Antibody Fv variants against a YdhG-like domain-containing protein

The surface that the binder covers is a patch of β-strands, with the loops around them and a short stretch of helix, on a YdhG-like domain-containing protein from Actinomycetes. The binder is an antibody Fv with chains VH and VL, numbered sequentially along each chain and not by an antibody scheme. All structures and outcomes here are computed predictions, with no measured affinities behind them.

Target sequence: MGDVDKILEKGGALTRQVHELLLELFPDAVLTADDENIGYGTTTGYKGLKFTVAPFSGYVRLGIAGGAALDDPANLMQGTGKVHRHLKVRSAGQLADPALRDLLAAALE

Starting design: VH: QVQLQQWGAGLLKPSETLSLTCAVYGGSFSGYLWSWIRQPPGKGLEWIGEIDQSGSTNYNPSLKSRVTMSVDTSKNQFSLKVSSVTAADTAVYFCARFDLIYDRMDVWGKGTTVTVSS VL: QSVLTQPPSASGTPGQRVSISCSGSSSLGGLPGVWWYQQLPGTAPKLLIFDFEQRPSGVPDRFSGSKSGTSASLAISGLRSEDEADYYCAALDPSTDARVFGTGTKVTVL

Predicted complex (target, then binder):
Amino acid sequence: MGDVDKILEKGGALTRQVHELLLELFPDAVLTADDENIGYGTTTGYKGLKFTVAPFSGYVRLGIAGGAALDDPANLMQGTGKVHRHLKVRSAGQLADPALRDLLAAALE
Amino acid sequence: QVQLQQWGAGLLKPSETLSLTCAVYGGSFSGYLWSWIRQPPGKGLEWIGEIDQSGSTNYNPSLKSRVTMSVDTSKNQFSLKVSSVTAADTAVYFCARFDLIYDRMDVWGKGTTVTVSS
Amino acid sequence: QSVLTQPPSASGTPGQRVSISCSGSSSLGGLPGVWWYQQLPGTAPKLLIFDFEQRPSGVPDRFSGSKSGTSASLAISGLRSEDEADYYCAALDPSTDARVFGTGTKVTVL
Repeated sequence: MGDVDKILEKGGALTRQVHELLLELFPDAVLTADDENIGYGTTTGYKGLKFTVAPFSGYVRLGIAGGAALDDPANLMQGTGKVHRHLKVRSAGQLADPALRDLLAAALE
Repeated sequence: QVQLQQWGAGLLKPSETLSLTCAVYGGSFSGYLWSWIRQPPGKGLEWIGEIDQSGSTNYNPSLKSRVTMSVDTSKNQFSLKVSSVTAADTAVYFCARFDLIYDRMDVWGKGTTVTVSS
Repeated sequence: QSVLTQPPSASGTPGQRVSISCSGSSSLGGLPGVWWYQQLPGTAPKLLIFDFEQRPSGVPDRFSGSKSGTSASLAISGLRSEDEADYYCAALDPSTDARVFGTGTKVTVL
């Protein structure tokens, strides 16, 4: 888990808060990491992947595997691909939005 | 650490079939789209198409009738064929990786020069 | 057929700021995402910017991207001689899911 810790340190408080929210919603997540992101899935591979977290300048990129197929009534998601979506978390206040929690819970179903 | 190495015949006659292969080293084949892009001498970039690990493709509409891409997942390779070539197909051909998570084309091969004689 | 139009050239002296526009045709509608690539002479393109404004790891912060309506812009601040290259924007055509590269801009450092 050293590589996960490196990304959390790079991303600071907001990245850690997103990480903690995902572990609250997905406590059995199998964690992976590369140089840029943390993956949260049922396995270490692509097929089991549910979420990604990557810090960027000005926001945390929260990736939602399979997000193109999810209802998004609050229009939180962005992306142009046929399968995946993401959203940009710019403040801790966004993590308190019930629409976000509902979306993340739906992605886990 | 991911690298793409590409090869194929560099000199063709008109009406022949261009055939190029790209091998993926140091990374997963899964989770990506695998792309071909070409650049005629002194001109801009033209996207040819992309393929996923299941063999599902999407091609540039202007080239679709002449283009076939394939994958060999056991070798971590993908290939391009362009049929019925003419001098207009003379270009440097690049393979590239498109990351489905970040929506970006992040790793490119070094290019293969293909010349179609007049 | 969708077209992304760029100025054919741009120039500046070392230390100056250079900006390159990328304009979509009406058939693209809004631009849902824009990529920027740098191509040094004799090399493969290199990703500079994705999602209008984001830099991959290793790209200097003197490269920046922005959007306005149906257009996007790449700016190079603190221009250096090694920035002399061709620059391409790119976008996805939503009607065909084909990727489209811009017409290209040659940046010259004077």

Each trial mutates the incumbent, meaning the best design so far, and is compared with it.

Trial 1. The mutation is VH S30E, in CDR-H1. The starting design cannot be placed reliably on the target, so the contacts of Ser30 are unknown. The variant ranks better and becomes the incumbent. Glu30 lies against target Tyr46, in the helical stretch. The longer side chain probably offers the aromatic ring more surface than serine can; no salt bridge appears that would point to a role for its charge.

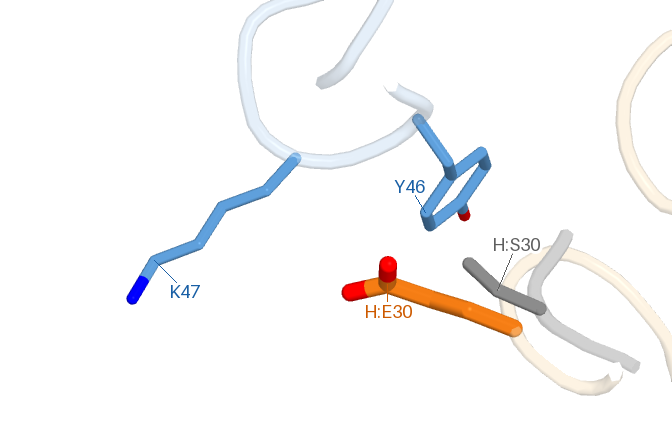
VH S30E beside target Tyr46 and Lys47, with the old side chain in gray, the new one in orange and target residues in blue. Dashes in these pictures mark polar contacts in a single prediction; the description keeps to bonds found in a majority of the models.

Trial 2. VH G31R, in CDR-H1, is combined with VL Q54L, in CDR-L2. Gly31 only grazes target Tyr46, while Gln54 rests on target Phe56 and Tyr59 and hydrogen-bonds to the latter. The calculation favors the pair, and both mutations are carried forward. Arg31 now leans on Tyr46, and Leu54 keeps both aromatic neighbors without the hydrogen bond. Elsewhere, VH Ile101 gains contact with target His84, and VL Asp97 loses a salt bridge to target Lys82. A nonpolar leucine plausibly suits the two rings, but this trial cannot divide the credit.

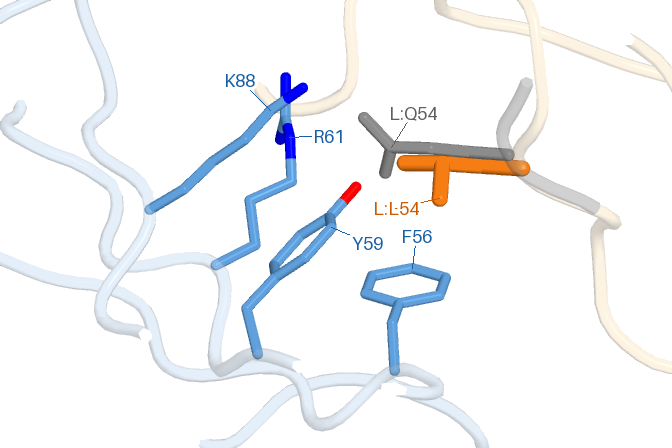
VL Q54L with target Phe56, Tyr59, Arg61 and Lys88.

Trial 3. VH L100V shortens a CDR-H3 residue that has only marginal contact with target Tyr46 and His84. The ranking is essentially unchanged, and Leu100 stays. Valine sits more closely against both residues, and VL Glu53 gains a salt bridge to target Lys88. These added contacts bring no evident advantage.

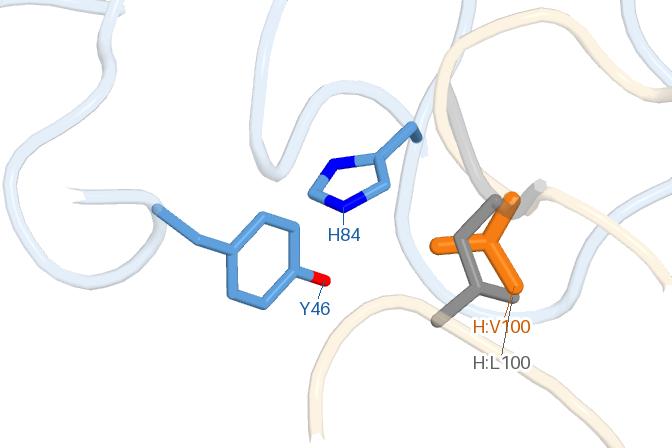
VH L100V with target Tyr46 and His84.

Trial 4. VH Y102F removes the hydroxyl from a CDR-H3 tyrosine that touches target Glu36, Asn37 and Ala54 and hydrogen-bonds to Asn37. The change is predicted to impair binding severely, so the incumbent stands. Phe102 contacts target Asn37, Ala54, Phe56 and Arg61, but the hydrogen bond and the contact with Glu36 are gone. The inference is that this acidic target loop needs a polar partner, for which a bare ring is a poor substitute.

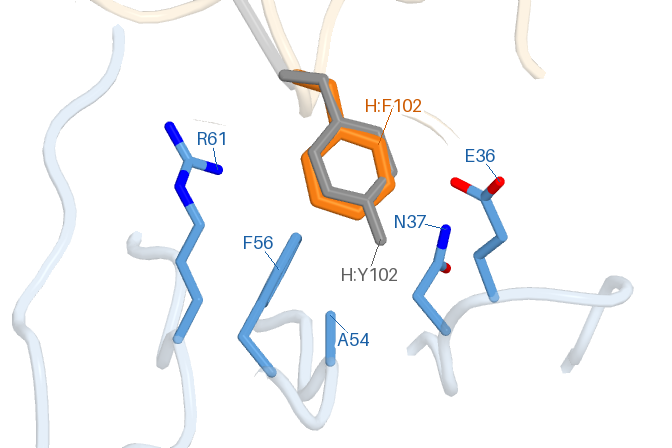
VH Y102F among target Glu36, Asn37, Ala54, Phe56 and Arg61.

Trial 5. VL L54Y puts an aromatic side chain where leucine lies against target Phe56 and Tyr59. The variant ranks far worse and is set aside. No dependable model of its complex emerges, so there are no new contacts to read. Tyrosine may be too bulky for the space beside the two target rings.

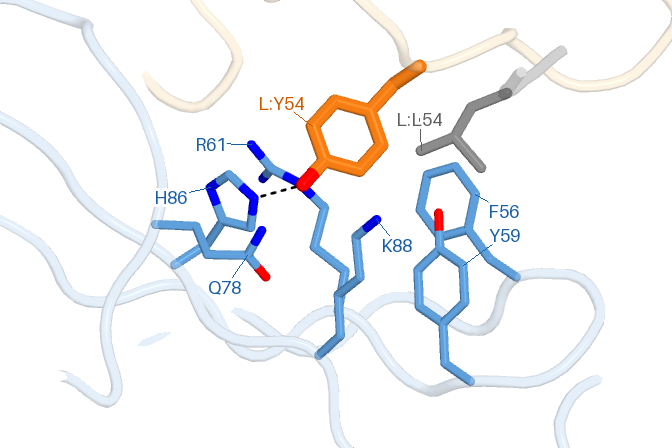
VL L54Y with target Phe56, Tyr59, Arg61, Gln78, His86 and Lys88.

Trial 6. VH E30K and VH R31L reverse one CDR-H1 charge and remove the next. In the incumbent, Glu30 touches target Tyr46 and Lys47, and Arg31 touches Tyr46. The pair is strongly disfavored by the calculation, and neither mutation is kept. The placement of the Fv becomes uncertain. Repulsion between Lys30 and target Lys47 is one possibility, though it cannot be separated from the effect of Leu31.

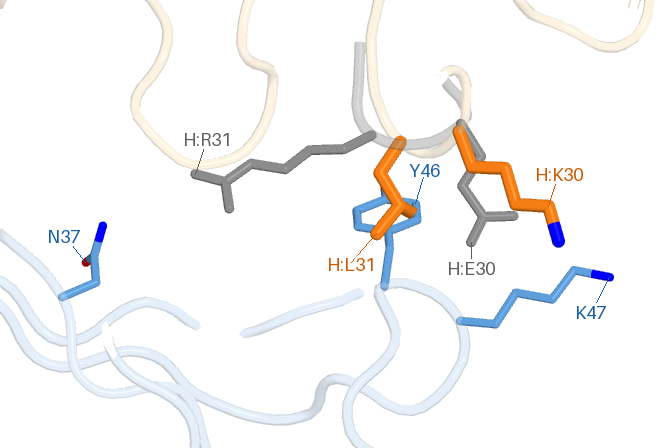
VH E30K and R31L, with the variant laid onto the earlier design's pose, near target Asn37, Tyr46 and Lys47.

Trial 7. VH Y102R replaces the tyrosine that contacts target Glu36, Asn37 and Ala54 and hydrogen-bonds to Asn37. Predicted binding improves greatly, and the variant takes over as incumbent. Arg102 forms salt bridges with target Asp34 and Asp35. VL Asp51 also gains a salt bridge to target Arg61 and a hydrogen bond to target His86. In exchange, VH Ile101 loses its backbone hydrogen bond to Arg61, and VL Ser57 loses its packing and backbone hydrogen bond with Glu36. A long cationic side chain appears to match the acidic loop better than a neutral hydroxyl does, which fits the poor showing of phenylalanine.

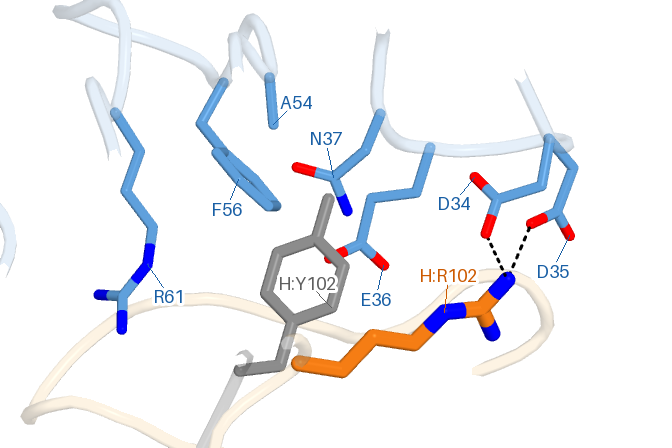
VH Y102R with target Asp34, Asp35, Glu36, Asn37, Ala54, Phe56 and Arg61.

Trial 8. VH E30F and VH R31W introduce large aromatics at two positions that both rest on target Tyr46. This variant ranks much worse and is dropped. The Fv shifts on the target, with Phe30 against target Thr44 and Gly45, and Trp31 against target Thr32, Ala33, Asp34, Gly39 and Leu49. VH Tyr32 gains a hydrogen bond to Asp34 and VH Leu100 meets Tyr46, but VH Ile101 leaves Tyr46 and Leu49, and VH Arg102 loses its bridge to Asp34. VH Asp99 also comes near the like charge of target Glu36. Together, the rings seem to make their contacts at the expense of CDR-H3.

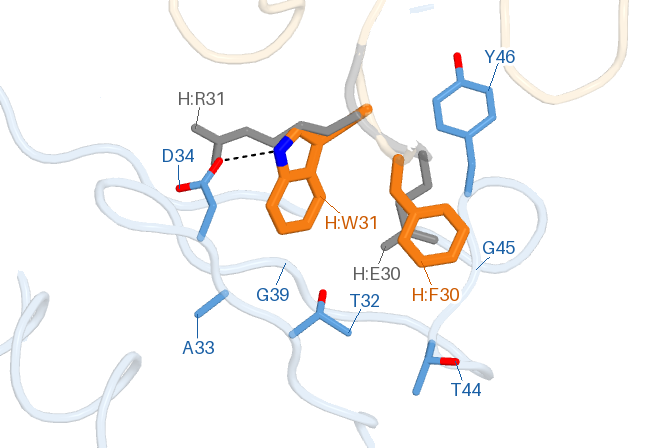
VH E30F and R31W, with the old binder laid onto the new pose, near target Thr32, Ala33, Asp34, Gly39, Thr44, Gly45 and Tyr46.

Trial 9. VH R31G removes a side chain that lies on target Tyr46, restoring the starting residue. The calculation has no clear preference, and Arg31 remains. Glycine makes only glancing contact with Tyr46, so the arginine's packing appears dispensable. This suggests that VL Q54L mattered more in trial 2, although the present comparison is made with VH Arg102 in place.

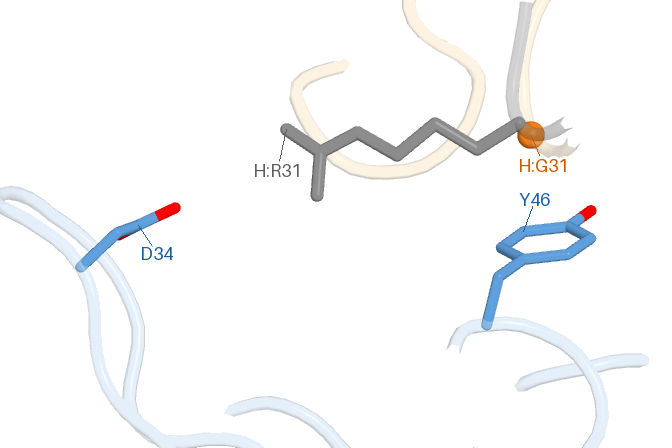
VH R31G with target Asp34 and Tyr46.

Trial 10. VH R104H, in CDR-H3, comes with VL D97Y, in CDR-L3. Arg104 forms a salt bridge with target Glu36, and Asp97 sits against target Lys82. The combination ranks worse and is not retained. His104 has no persistent partner on the target, whereas Tyr97 still touches Lys82. VL Ser57 regains its packing and backbone hydrogen bond with Glu36. The lost salt bridge is a likely cost, but removing a negative charge beside Lys82 may also contribute.

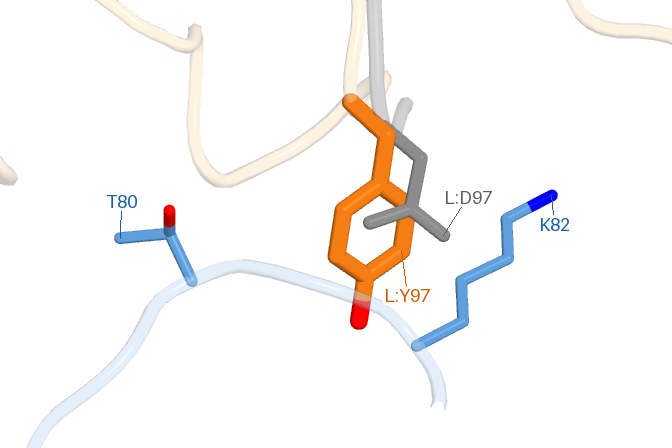
VL D97Y with target Thr80 and Lys82.

Trial 11. VL L54Y is made again, now in an incumbent carrying VH Arg102. Leu54 still lies against target Phe56 and Tyr59. The calculation strongly disfavors the mutation, and leucine stays. This time the contacts can be read: Tyr54 touches Tyr59 and hydrogen-bonds to target Arg90, but no longer meets Phe56. VL Pro32 loses its contact with target Thr80, and VL Asp51 its hydrogen bond to target His86. The larger ring probably cannot sit where leucine does and disturbs the seating of VL.

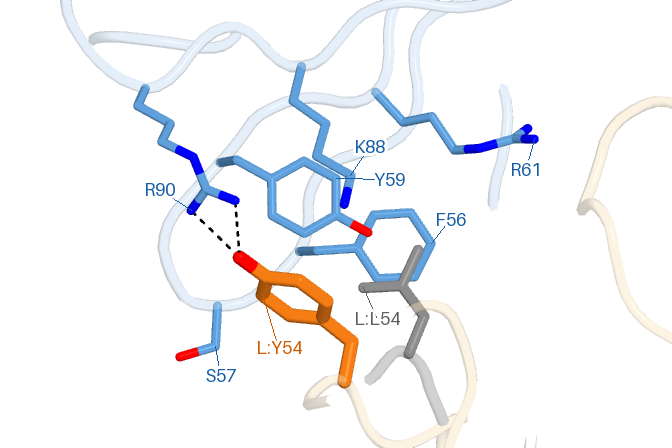
VL L54Y with target Phe56, Ser57, Tyr59, Arg61, Lys88 and Arg90.

Trial 12. VL P32T changes a CDR-L1 proline that rests against target Thr80. The two designs rank about level, and the incumbent is kept. Thr32 only brushes Thr80, which suggests that neither this contact nor the rigidity of proline is critical.

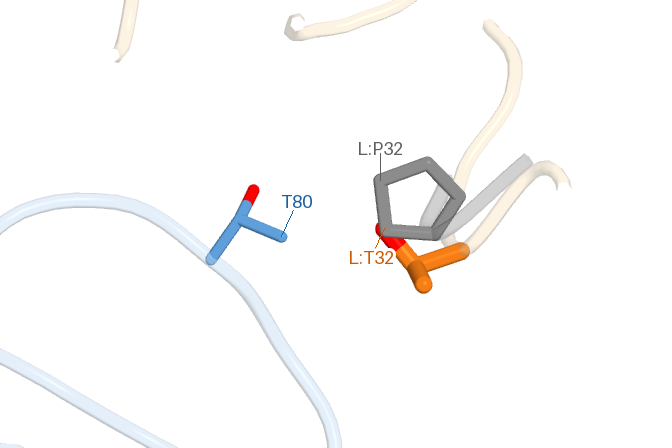
VL P32T beside target Thr80.

Trial 13. VL R55H alters a CDR-L2 residue that scarcely reaches target Phe56. Predicted binding is about the same, so Arg55 stays. Histidine has equally faint contact with Phe56, consistent with a position at the margin of the interface.

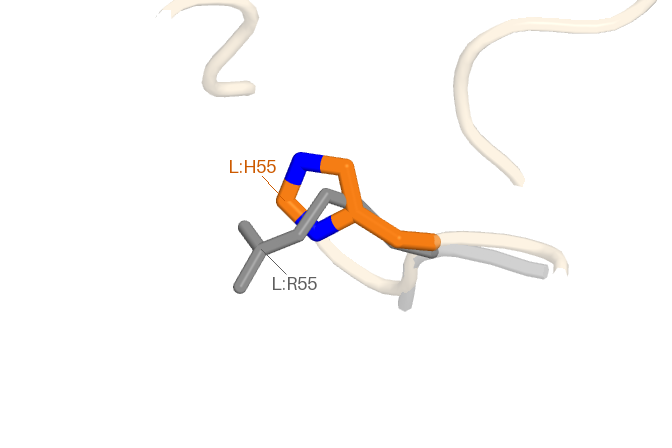
VL R55H, with no target residue close enough to be drawn.

Trial 14. VH R102M substitutes a flexible, uncharged side chain for the arginine that bridges target Asp34 and Asp35. The variant ranks worse, and Arg102 is retained. Met102 lies against target Phe56 instead, and VL Asp51 loses its salt bridge to target Arg61. VH Ile101 gains contact with target Thr52 and a backbone hydrogen bond to Arg61, while VL Ser57 gains one to target Glu36. These may soften the loss, but length and flexibility apparently do not replace the positive charge.

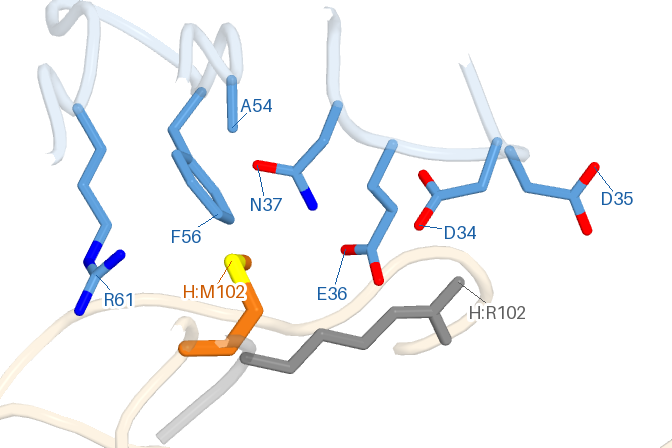
VH R102M with target Asp34, Asp35, Glu36, Asn37, Ala54, Phe56 and Arg61.

Trial 15. VH E30I is paired with VH I101S. Glu30 touches target Tyr46, and Ile101, in CDR-H3, lies against target Tyr46 and Leu49. A large loss of binding is predicted, and both mutations are discarded. The variant has no reliable placement on the target. Serine would leave the hydrophobic patch poorly covered, but the glutamate favored in trial 1 is gone too, so either change could be responsible.

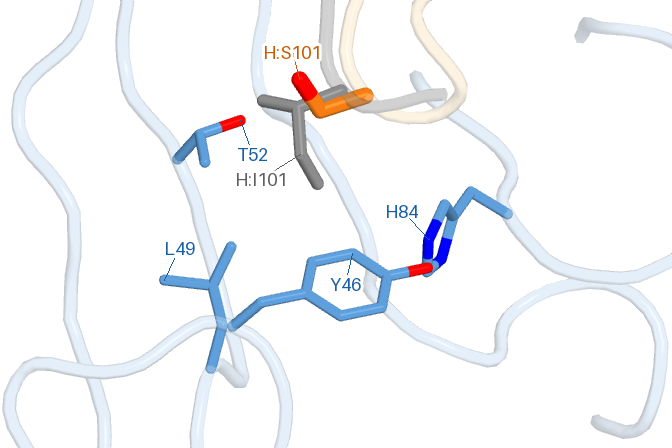
VH I101S, with the variant laid onto the earlier design's pose, near target Tyr46, Leu49, Thr52 and His84.

Trial 16. VH I101Y, made alone, enlarges the residue that sits on target Tyr46 and Leu49. It ranks far worse, leaving Ile101 in place. Tyr101 keeps both partners and adds target Thr52, so the contacts do not explain the result. Possibly the site accommodates a compact branched side chain more easily than a long ring with a polar tip.

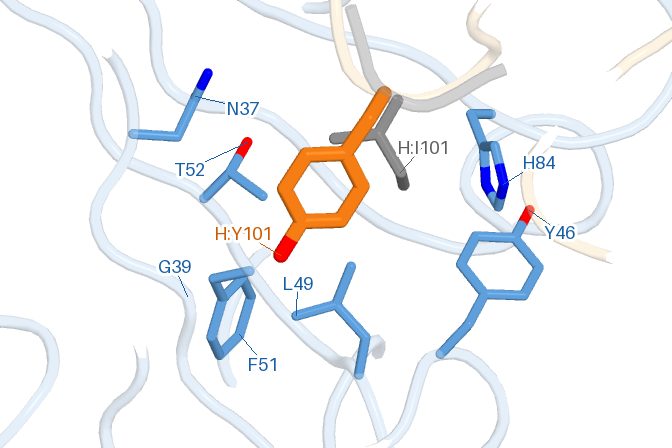
VH I101Y among target Asn37, Gly39, Tyr46, Leu49, Phe51, Thr52 and His84.

Trial 17. VH R104W exchanges the arginine that pairs with target Glu36 for a neutral aromatic. The mutation is disfavored by the calculation and is not carried forward. Trp104 touches Glu36 without a salt bridge, and VH Arg102 loses its bridge to target Asp35. VL Phe50 gains contact with target Arg61, and VL Ser57 a backbone hydrogen bond to Glu36. Read alongside the histidine variant of trial 10, this suggests that the acidic loop prefers a positive charge here too.

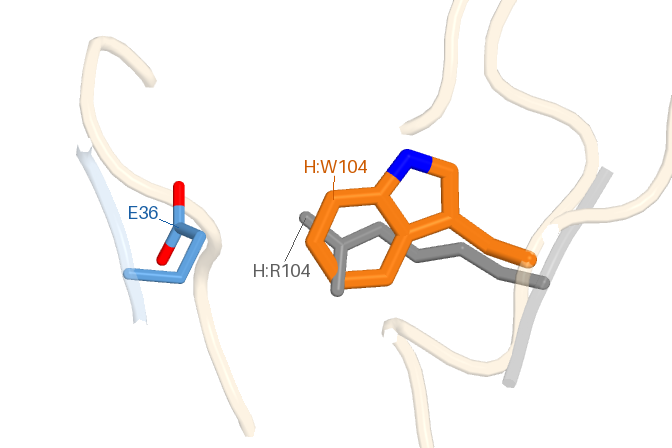
VH R104W beside target Glu36.

Trial 18. VL L92F and VL D97R both alter CDR-L3, where Leu92 contacts target Thr80 and Asp97 contacts target Lys82. The pair is predicted to impair binding, and the incumbent stands. Phe92 stays on Thr80, Arg97 makes no lasting target contact, and VH Ser56 gains a hydrogen bond to Lys82. Arginine may be repelled by the lysine, though the bulk of Phe92 cannot be excluded as a cause.

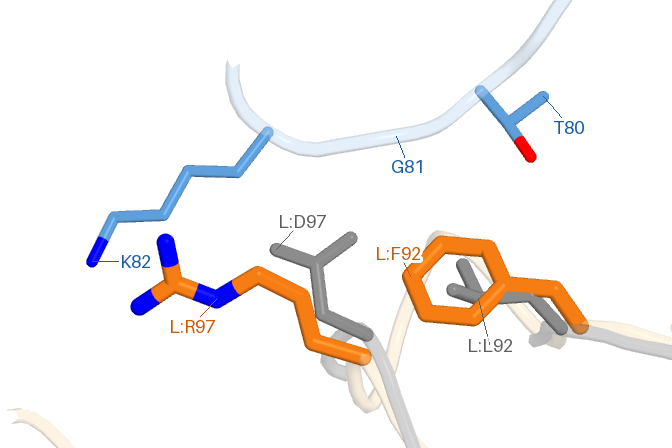
VL L92F and D97R with target Thr80, Gly81 and Lys82.

The best design overall is the incumbent from trial 7, carrying VH S30E, G31R and Y102R together with VL Q54L. It ranks far better than the start, and its interface is predicted with confidence.

Final design: VH: QVQLQQWGAGLLKPSETLSLTCAVYGGSFERYLWSWIRQPPGKGLEWIGEIDQSGSTNYNPSLKSRVTMSVDTSKNQFSLKVSSVTAADTAVYFCARFDLIRDRMDVWGKGTTVTVSS VL: QSVLTQPPSASGTPGQRVSISCSGSSSLGGLPGVWWYQQLPGTAPKLLIFDFELRPSGVPDRFSGSKSGTSASLAISGLRSEDEADYYCAALDPSTDARVFGTGTKVTVL

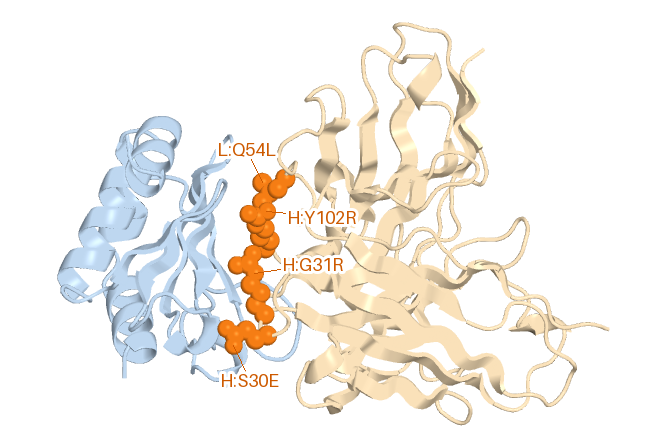
The whole final complex, with the target in pale blue, the binder in pale orange and the side chains that differ from the start as orange spheres.

Against this target, the predictions favor positive charge facing the acidic loop: VH Arg102 for target Asp34 and Asp35, and VH Arg104 for target Glu36. The basic residues on the target's strands meet acidic partners in the model, with VH Asp103 and VL Asp51 pairing with Arg61, and VL Asp51 and Glu53 with Lys88. No trial mutates those partners, so their importance is inferred from the structure alone.

At the two hydrophobic patches, the predictions favor medium-sized aliphatic side chains: VH Ile101 on target Tyr46 and Leu49, and VL Leu54 on target Phe56 and Tyr59. Glutamate is preferred to serine at VH position 30, beside Tyr46. VH positions 31 and 100 and VL positions 32 and 55 tolerate the single substitutions tried.

The changes to avoid, by these predictions, are tyrosine at VH 101 or VL 54 and the loss of either CDR-H3 arginine. The paired replacements at VH 30 and 31 and at VL 92 and 97 are also disfavored, without the cost being assigned to one member. On this surface, matched charge and suitable size appear to count for more than the extra contacts a larger side chain can make.